Engineer: The target is a Fis family transcriptional regulator from Acidobacteriota, possibly a single domain of it: MAAEIFTDEWAQEWHEEINDNANYKKAAAKWEGAIGMVMTEDEDMGIPEERVVVADLWHGDSRGAKAITSADLDDVPFVIKANPQAWKKVLAGRLDPIVGLMGGKLKLAKGGLFALLPYAKAAKELVASAISVDTEFPDGWD

The starting design is this 63-residue minibinder: EREHFKKVPRSELEDLLADIAKQYNIDKANAVPGSPEFADTLRDFKFWYDKFRDFHREEYGNQ

In silico complex, binder last:
């Protein structure tokens, strides 16, 4: 059953896809830290309020993922924020997440870009796992 | 900074350079003349491309 993008159900399915991704496990073998992803409000894109998901990532595994609010991001060491148009490009495979951060299309609200550079392949695989989720998108995304 | 670059495998660094160049050309082709948003994006891509290219040249330029 399809899960709506960046909801709690979507995050739980994303968590499962991460743990089924052998390429992620290899590329992220030394990664330590939860990553939060923020989709800003854009009513024209069918996102009437901000959505936030976090994946608790550790040494090539996801230890869980869930929807949260921005108030809960204080303990999350890496936070990537973008509008729905940017997330659409990422989830369509048309924008690499590290390149998107470099060009300002995604914003690293918490954490340092230099810390992410050794994990560029892991970031691609994390997104590949998100693309594998059976996702219900708002009208006009497709 | 240089320590982070050394942790990136050579093939992945070369893929990153290619991806930056690709996105730079896409954004340049779509640029609205005088738009500050595209100017900032193009400057940021050039900044990172030059950093990766300079590191690549220093580490692998004699190979």
């Amino acid at each position: 059953m399809a899960a709506e993008i960046f909801t709690d159900e979507w995050a739980q399915e994303w968590h499962e896809e991460i743990n089924d991704n052998a390429n992620y496990k290899k590329a992220a073998a030394k990664w330590e830290g939860a990553i939060g992803m923020v989709m800003t409000e854009d009513e024209d894109m069918g996102i009437p309020e901000e959505r936030v998901v976090v994946a608790d990532l550790w040494h090539g595994d996801s230890r869980g993922a869930k929807a949260i609010t921005s108030a809960d991001l204080d303990d999350v060491p890496f936070v990537i924020k973008a509008n729905p148009q940017a997330w659409k490009k990422v989830l369509a495979g048309r924008l690499d997440p590290i390149v998107g951060l470099m060009g300002g299309k995604l914003k690293l609200a918490k954490g340092g870009l230099f810390a992410l550079l050794p994990y560029a392949k892991a970031a691609k695989e994390l997104v590949a796992s998100a693309i594998s989720v059976d996702t219900e998108f708002p009208d006009g995304w497709d | 900074e240089r320590e982070h670059f050394k942790k990136v495998p050579r093939s992945e660094l070369e893929d990153l350079l290619a991806d930056i160049a690709k996105q730079y050309n896409i954004d340049k082709a779509n640029a609205v003349p005088g738009s500050p948003e595209f100017a900032d994006t193009l400057r940021d891509f050039k900044f990172w491309y030059d950093k990766f290219r300079d590191f690549h040249r220093e580490e692998y330029g004699n190979q």

How does it sit on the target?

Analyst: It has no reliably predicted placement. Everything I say about structures and binding comes from computation rather than measurement. Residues numbered up to 63 will always be the binder's, and higher numbers the target's.

Engineer: Is Phe5Met + Asp27Asn a gain or a loss for binding, in your view?

Analyst: A predicted loss. The first helix trades an aromatic ring for a flexible side chain, and the second loses a negative charge. Neither design has a dependable pose, so contacts cannot explain the decline. The starting design remains the incumbent, our best so far.

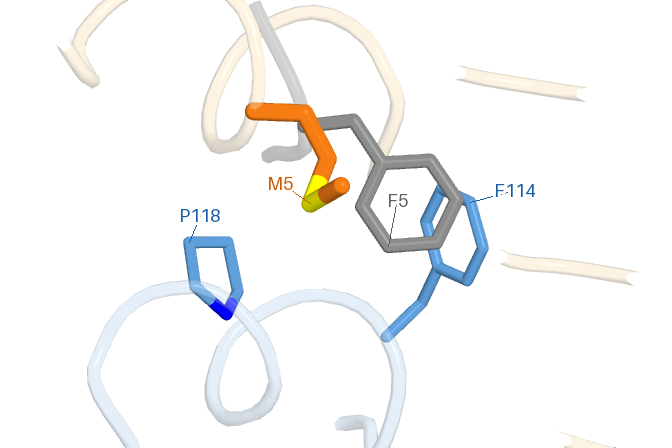
Phe5Met near target Phe114 and Pro118, with the old binder laid onto the new pose, the old side chain gray, the new one orange and target residues blue. The close-ups each come from a single predicted structure, whose polar contacts are dashed; the text goes by what most predictions agree on, which may be fewer bonds.

Engineer: True or false: Asp44Arg strengthens binding.

Analyst: True, predicted binding improves. The binder now takes a defined position, with Arg44 in its third helix resting against target Gly103. Arginine's long side chain may reach a surface that the short aspartate cannot. This design becomes the incumbent.

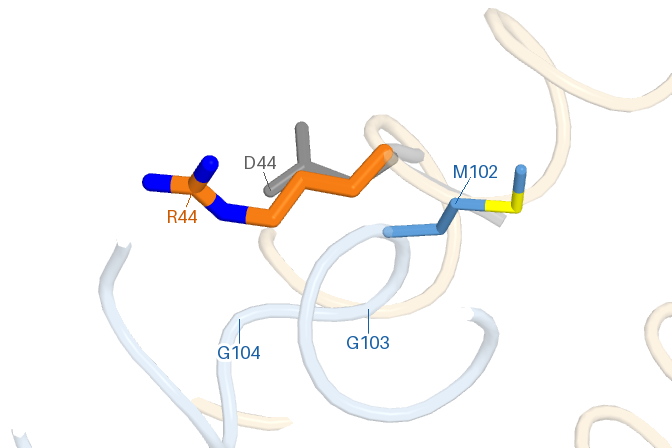
Asp44Arg with target Met102, Gly103 and Gly104.

Engineer: If we add Glu12Thr, should we expect the binder to improve?

Analyst: Yes, expect a large improvement. Glu12, in the second helix, lies against target Lys121, whereas threonine meets Ala120. Binder Ser11 also gains a hydrogen bond to Lys121, and Leu16 reaches target Ile98. The shorter side chain plausibly lets the helix settle closer. Thr12 is carried forward with Arg44.

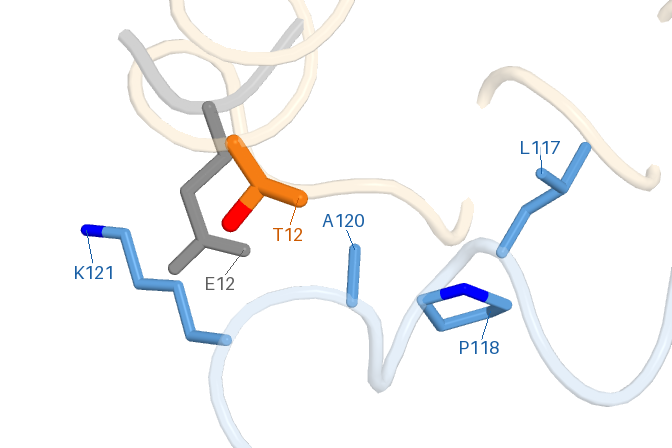
Glu12Thr with target Leu117, Pro118, Ala120 and Lys121.

Engineer: Does Val8Arg sacrifice binding strength?

Analyst: Yes, a great deal, by prediction. Val8 sits in a loop and nestles against target Leu117 and Pro118. With arginine there, the binder has no trustworthy placement. A long, charged side chain probably fits poorly on that nonpolar patch. Valine stays.

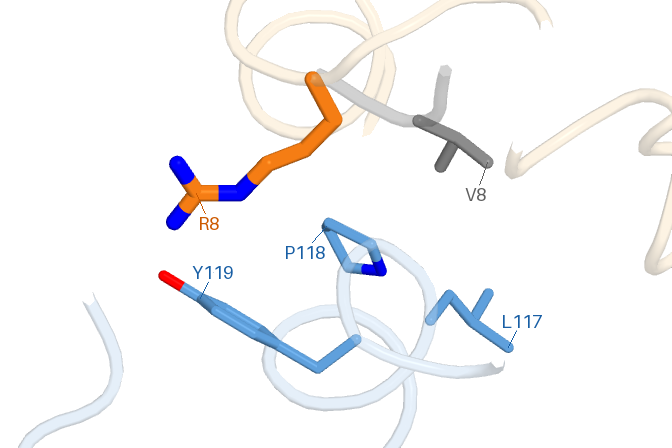
Val8Arg with target Leu117, Pro118 and Tyr119.

Engineer: Would you call Thr41Ser a gain or a loss?

Analyst: Neither; the prediction is a wash. Threonine in the third helix only grazes target Gly103, and serine grazes Gly103 and Lys105. Binder Phe45 picks up Lys105, while Ser11 loses its hydrogen bond to Lys121. Threonine's methyl group seems to matter little, and the incumbent stands.

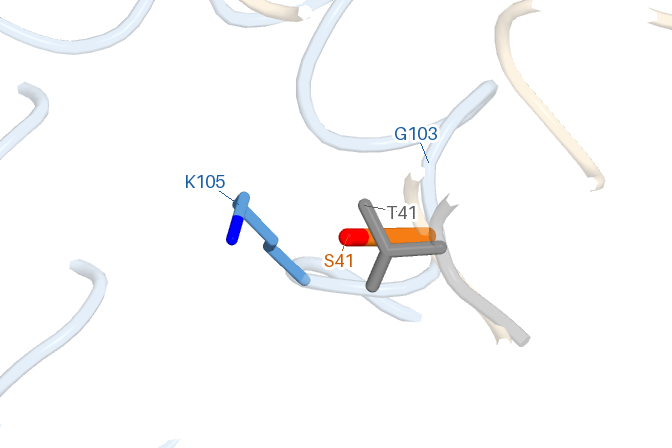
Thr41Ser with target Gly103 and Lys105.

Engineer: True or false: Asp19Trp makes binding stronger.

Analyst: False; modelled binding is essentially unchanged. Asp19, in the second helix, forms a salt bridge with target Lys124 but sits near the likewise negative Asp96. Tryptophan lies against Asp96, Ala120 and Lys124, and binder Asp15 gains a salt bridge to Lys121. These gains and the relief from repulsion may just offset the lost charge pair. Asp19 stays.

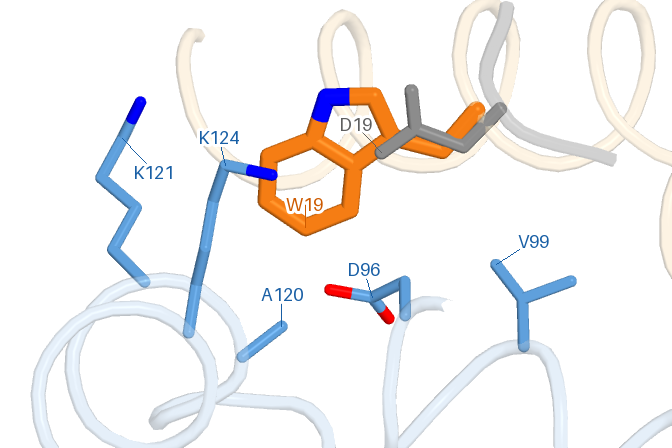
Asp19Trp with target Asp96, Ala120, Lys121 and Lys124.

Engineer: Should we expect an improvement from Glu1Met + Phe45Leu?

Analyst: Yes, an improvement is expected. Met1 touches target Phe114 as glutamate does, but offers the ring a nonpolar partner. In the third helix, Leu45 keeps phenylalanine's contacts with Met102 and Gly103 and gives up Val99. Binder Thr41 closes onto Gly103, while Arg44 loses Gly104. Either replacement could be responsible, and both enter the incumbent.

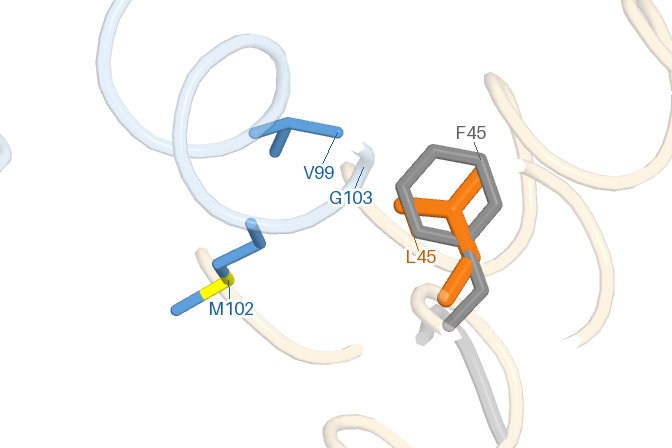
Phe45Leu with target Val99, Met102 and Gly103.

Engineer: Does His4Val + Val8Gly cost binding strength?

Analyst: Yes, the predicted cost is large. In the first helix, Val4 keeps histidine's contact with target Phe114 and adds Leu117 and Pro118, the pair that Val8 covers in the incumbent. Gly8 holds no consistent contact. Binder Leu16 gains Met102, but Met1 and Phe5 leave Phe114, and Pro9 leaves Pro118. Glycine may loosen the loop, though the two replacements cannot be separated here. Neither is kept.

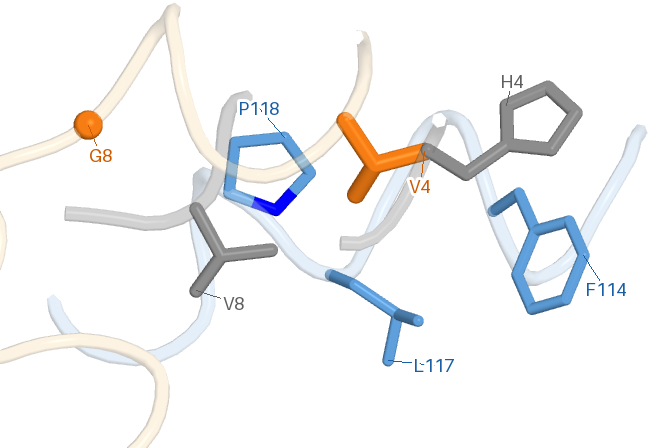
His4Val + Val8Gly with target Phe114, Leu117 and Pro118.

Engineer: And Val8Ala alone: gain or loss?

Analyst: A loss, as computed. Alanine still meets target Pro118 but falls short of Leu117. Binder Pro9 also loses Pro118, and Thr12 loses Ala120. Valine's branches seem both to cover the patch and to help seat its neighbours, so it remains.

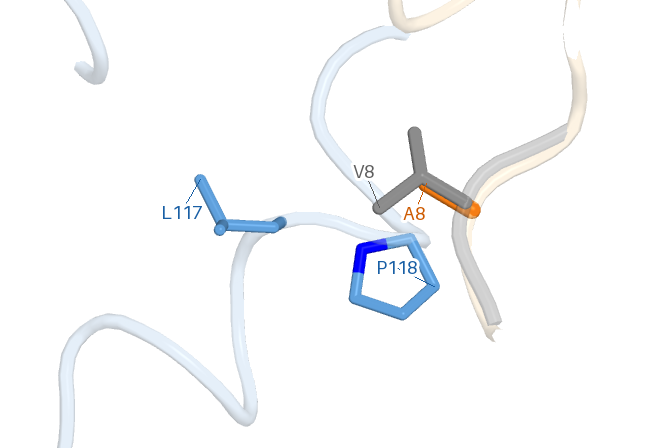
Val8Ala with target Leu117 and Pro118.

Engineer: True or false: Asp15Ser + Thr41Ser strengthens binding.

Analyst: False; predicted binding hardly moves. Position 15, in the second helix, trades its salt bridge with target Lys121 for a faint touch on Lys124. Position 41 gives up its packing and backbone hydrogen bond with Gly103, merely brushing that residue and Lys105. Neither polar link looks essential, perhaps because water competes for both. The incumbent is unchanged.

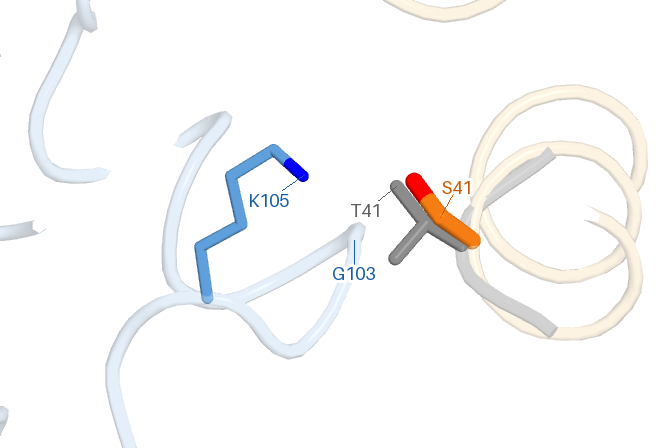
Thr41Ser beside target Gly103 and Lys105.

Engineer: If we introduce Pro9Ile + Gln23Leu, should the binder improve?

Analyst: No, expect a steep decline. In the incumbent, the loop's Pro9 rests on target Pro118, and the second helix's Gln23 on Leu95 and Val99. The new design cannot be placed with confidence. Losing proline's rigidity might disturb the loop, but there are no new contacts to show which replacement is at fault. Both are dropped.

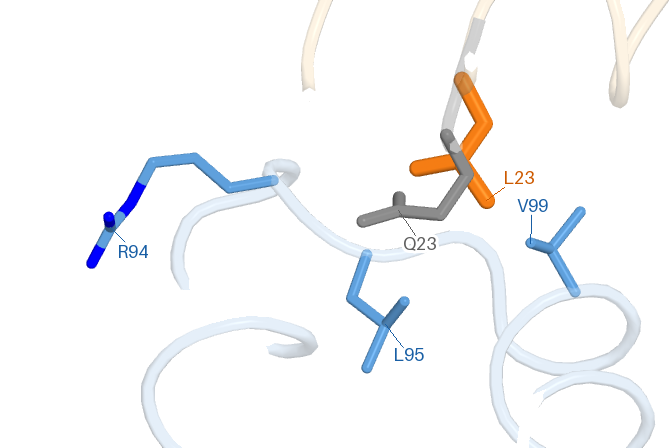
Gln23Leu with target Arg94, Leu95 and Val99.

Engineer: Does Asp19Glu sacrifice strength?

Analyst: No, predicted strength is preserved. Glutamate keeps the salt bridge to target Lys124 and now also touches Asp96, whose negative charge remains close. The extra methylene apparently leaves attraction and repulsion in the same balance. The incumbent keeps aspartate.

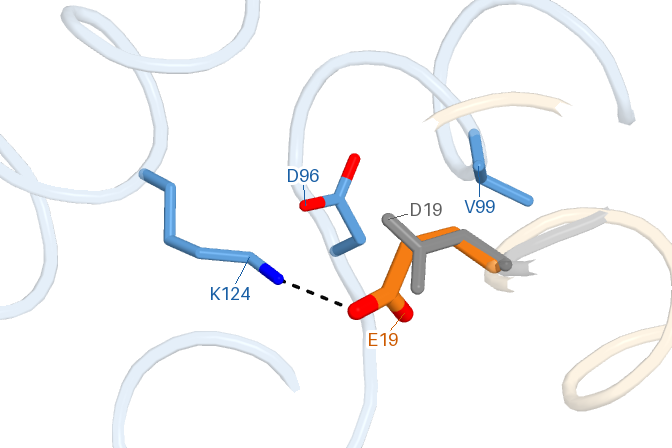
Asp19Glu with target Asp96, Val99 and Lys124.

Engineer: Is Asp19Glu + Phe52Ile a gain or a loss?

Analyst: Seemingly neither, going by the prediction. Glu19 behaves as it does alone. Phe52, in the third helix, lies against target Met102 and Leu117, while isoleucine only skims Met102. Binder Ile20 gains Val99, but Phe5 loses Phe114, Pro9 loses Pro118 and Thr12 loses Ala120. The contacts do not explain why this costs so little. Neither replacement is adopted.

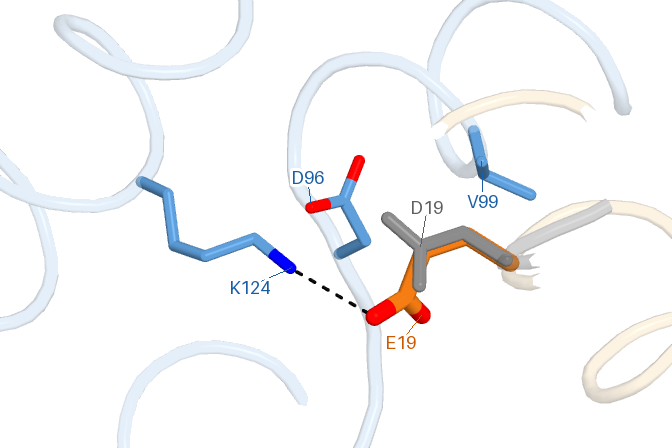
Asp19Glu beside target Asp96, Val99 and Lys124.

Engineer: True or false: Leu16Phe + Phe52Tyr improves binding.

Analyst: False; modelled binding gets much weaker. In the second helix, Phe16 retains leucine's contacts with target Ile98 and Ala120 and adds Met102 and Leu117. Tyr52 keeps Met102 but loses Leu117. Binder Phe5, Pro9 and Thr12 come away from Phe114, Pro118 and Ala120, respectively. The two larger side chains may crowd the same patch. The incumbent holds.

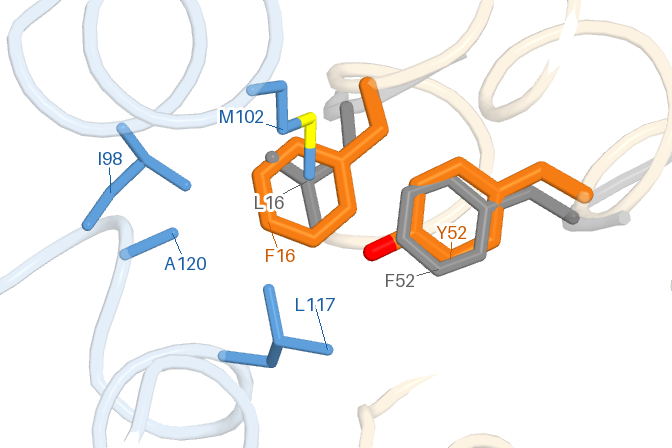
Leu16Phe + Phe52Tyr with target Ile98, Met102, Leu117 and Ala120.

Engineer: Would you expect Val8Phe + Leu16Ile to improve the binder?

Analyst: No, expect a large decline. Phe8 still meets target Leu117 and Pro118, while Ile16 keeps Ala120 but loses Ile98. Binder Phe5 loses Leu117, and Pro9 and Thr12 again lose Pro118 and Ala120. Both replacements are hydrophobic, so shape is the likely problem, whether the ring's bulk or isoleucine's branching near the backbone. Neither goes forward.

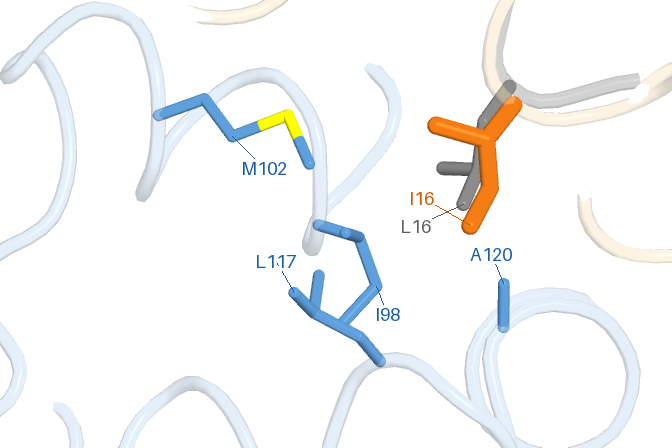
Leu16Ile with target Ile98, Met102, Leu117 and Ala120.

Engineer: Does Thr12Tyr + Trp48Leu give up binding strength?

Analyst: Yes, predicted strength falls sharply. In the incumbent, Thr12 fits against target Ala120 and Lys121, and Trp48 in the third helix spans Met102, Leu113 and Phe114. The new design has no reliable pose. Tyrosine may be too large for its place, leucine too small for its own, or both. Thr12 and Trp48 stay.

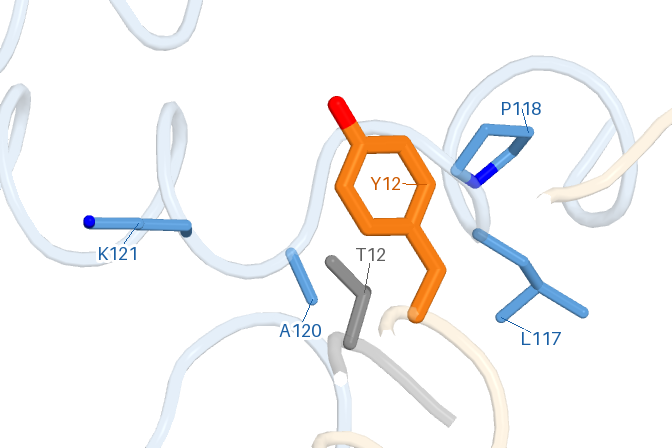
Thr12Tyr with target Leu117, Pro118, Ala120 and Lys121.

Engineer: How do you see Ser11Asp, as a gain or a loss?

Analyst: As a predicted wash. Early in the second helix, serine's hydrogen bond to target Lys121 becomes a salt bridge, while binder Thr12 loses Ala120. A charge pair often adds little, because both partners must shed some water to form it, and that may apply here. Serine is retained.

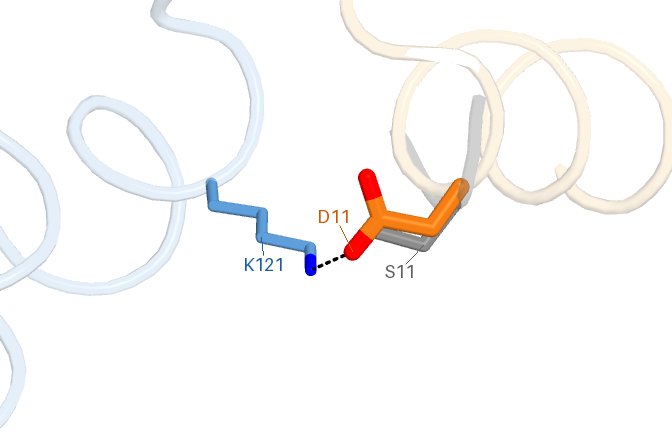
Ser11Asp with target Lys121.

Engineer: True or false: Asp19Trp strengthens binding now that Met1 and Leu45 are present.

Analyst: False; computed binding is again about level. Tryptophan exchanges the salt bridge with target Lys124 and the repulsion from Asp96 for packing against both and Ala120. This time binder Ser11 loses its hydrogen bond to Lys121, and Thr12 loses Ala120. Position 19 appears tolerant of quite different chemistry, and the incumbent stands.

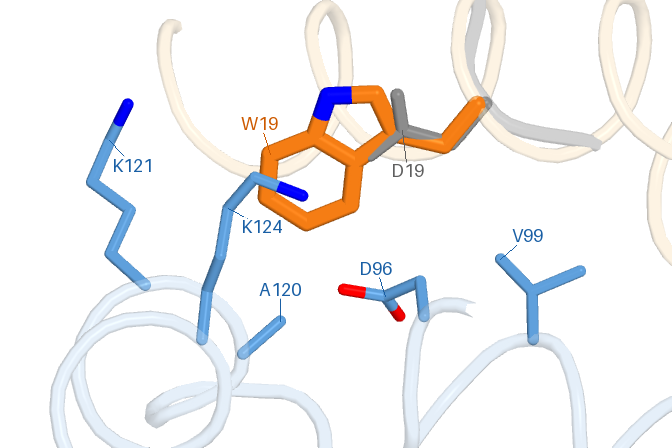
Asp19Trp beside target Asp96, Ala120, Lys121 and Lys124.

Engineer: If we introduce Phe52Tyr alone, should we expect an improvement?

Analyst: No, expect a decline. Tyrosine holds target Met102 but loses Leu117, and binder Phe5 parts from both Phe114 and Leu117. The Ile52 design also lacks that position's Leu117 contact without a penalty, so the likelier cause is tyrosine's added hydroxyl in nonpolar surroundings. The drop is smaller than with Leu16Phe + Phe52Tyr, suggesting that Phe16 adds harm in that pair. Phe52 stays.

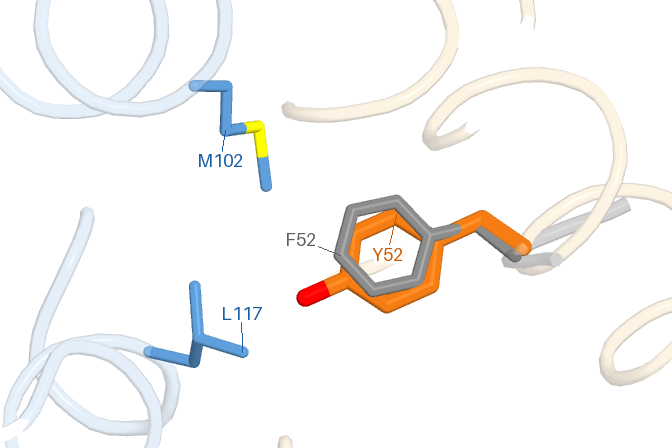
Phe52Tyr with target Met102 and Leu117.

Engineer: Which design is best overall?

Analyst: The one carrying Glu1Met + Glu12Thr + Asp44Arg + Phe45Leu. It has a confidently modelled interface and is predicted to bind far better than the start. Its sequence is: MREHFKKVPRSTLEDLLADIAKQYNIDKANAVPGSPEFADTLRRLKFWYDKFRDFHREEYGNQ

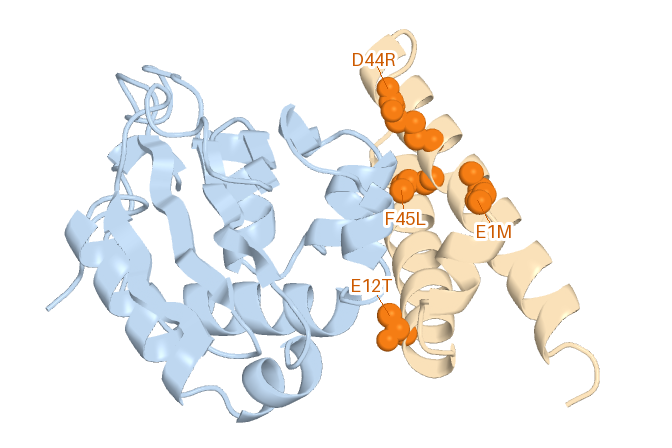
The whole final complex, with the target pale blue, the binder pale orange and the side chains that differ from the start as orange spheres.

Engineer: What does this target want from a binder?

Analyst: The predictions favor closely fitted nonpolar side chains over target Ile98, Met102, Leu113, Phe114, Leu117, Pro118 and Ala120. The clearest preferences come from single replacements: a compact threonine at binder position 12 against Ala120, a branched valine at 8 against Leu117 and Pro118, arginine over aspartate at 44 beside Gly103, and phenylalanine over tyrosine at 52.

Binder Leu16 on Ile98, the broad Trp48 ring across Met102, Leu113 and Phe114, and Leu45 on Met102 and Gly103 fill out that surface, with Met1, Phe5 and Pro9 along the stretch from Phe114 to Pro118. Their individual importance is less certain, since each changes only as part of a pair. The polar contacts at binder positions 11, 15, 19 and 41 tolerate the replacements tried, with no predicted gain.

The predictions favor avoiding arginine or a smaller residue at 8, glutamate at 12 and tyrosine at 52. More tentatively, they also argue against aromatic rings at 8, 12 and 16, and against giving up Pro9 or Trp48.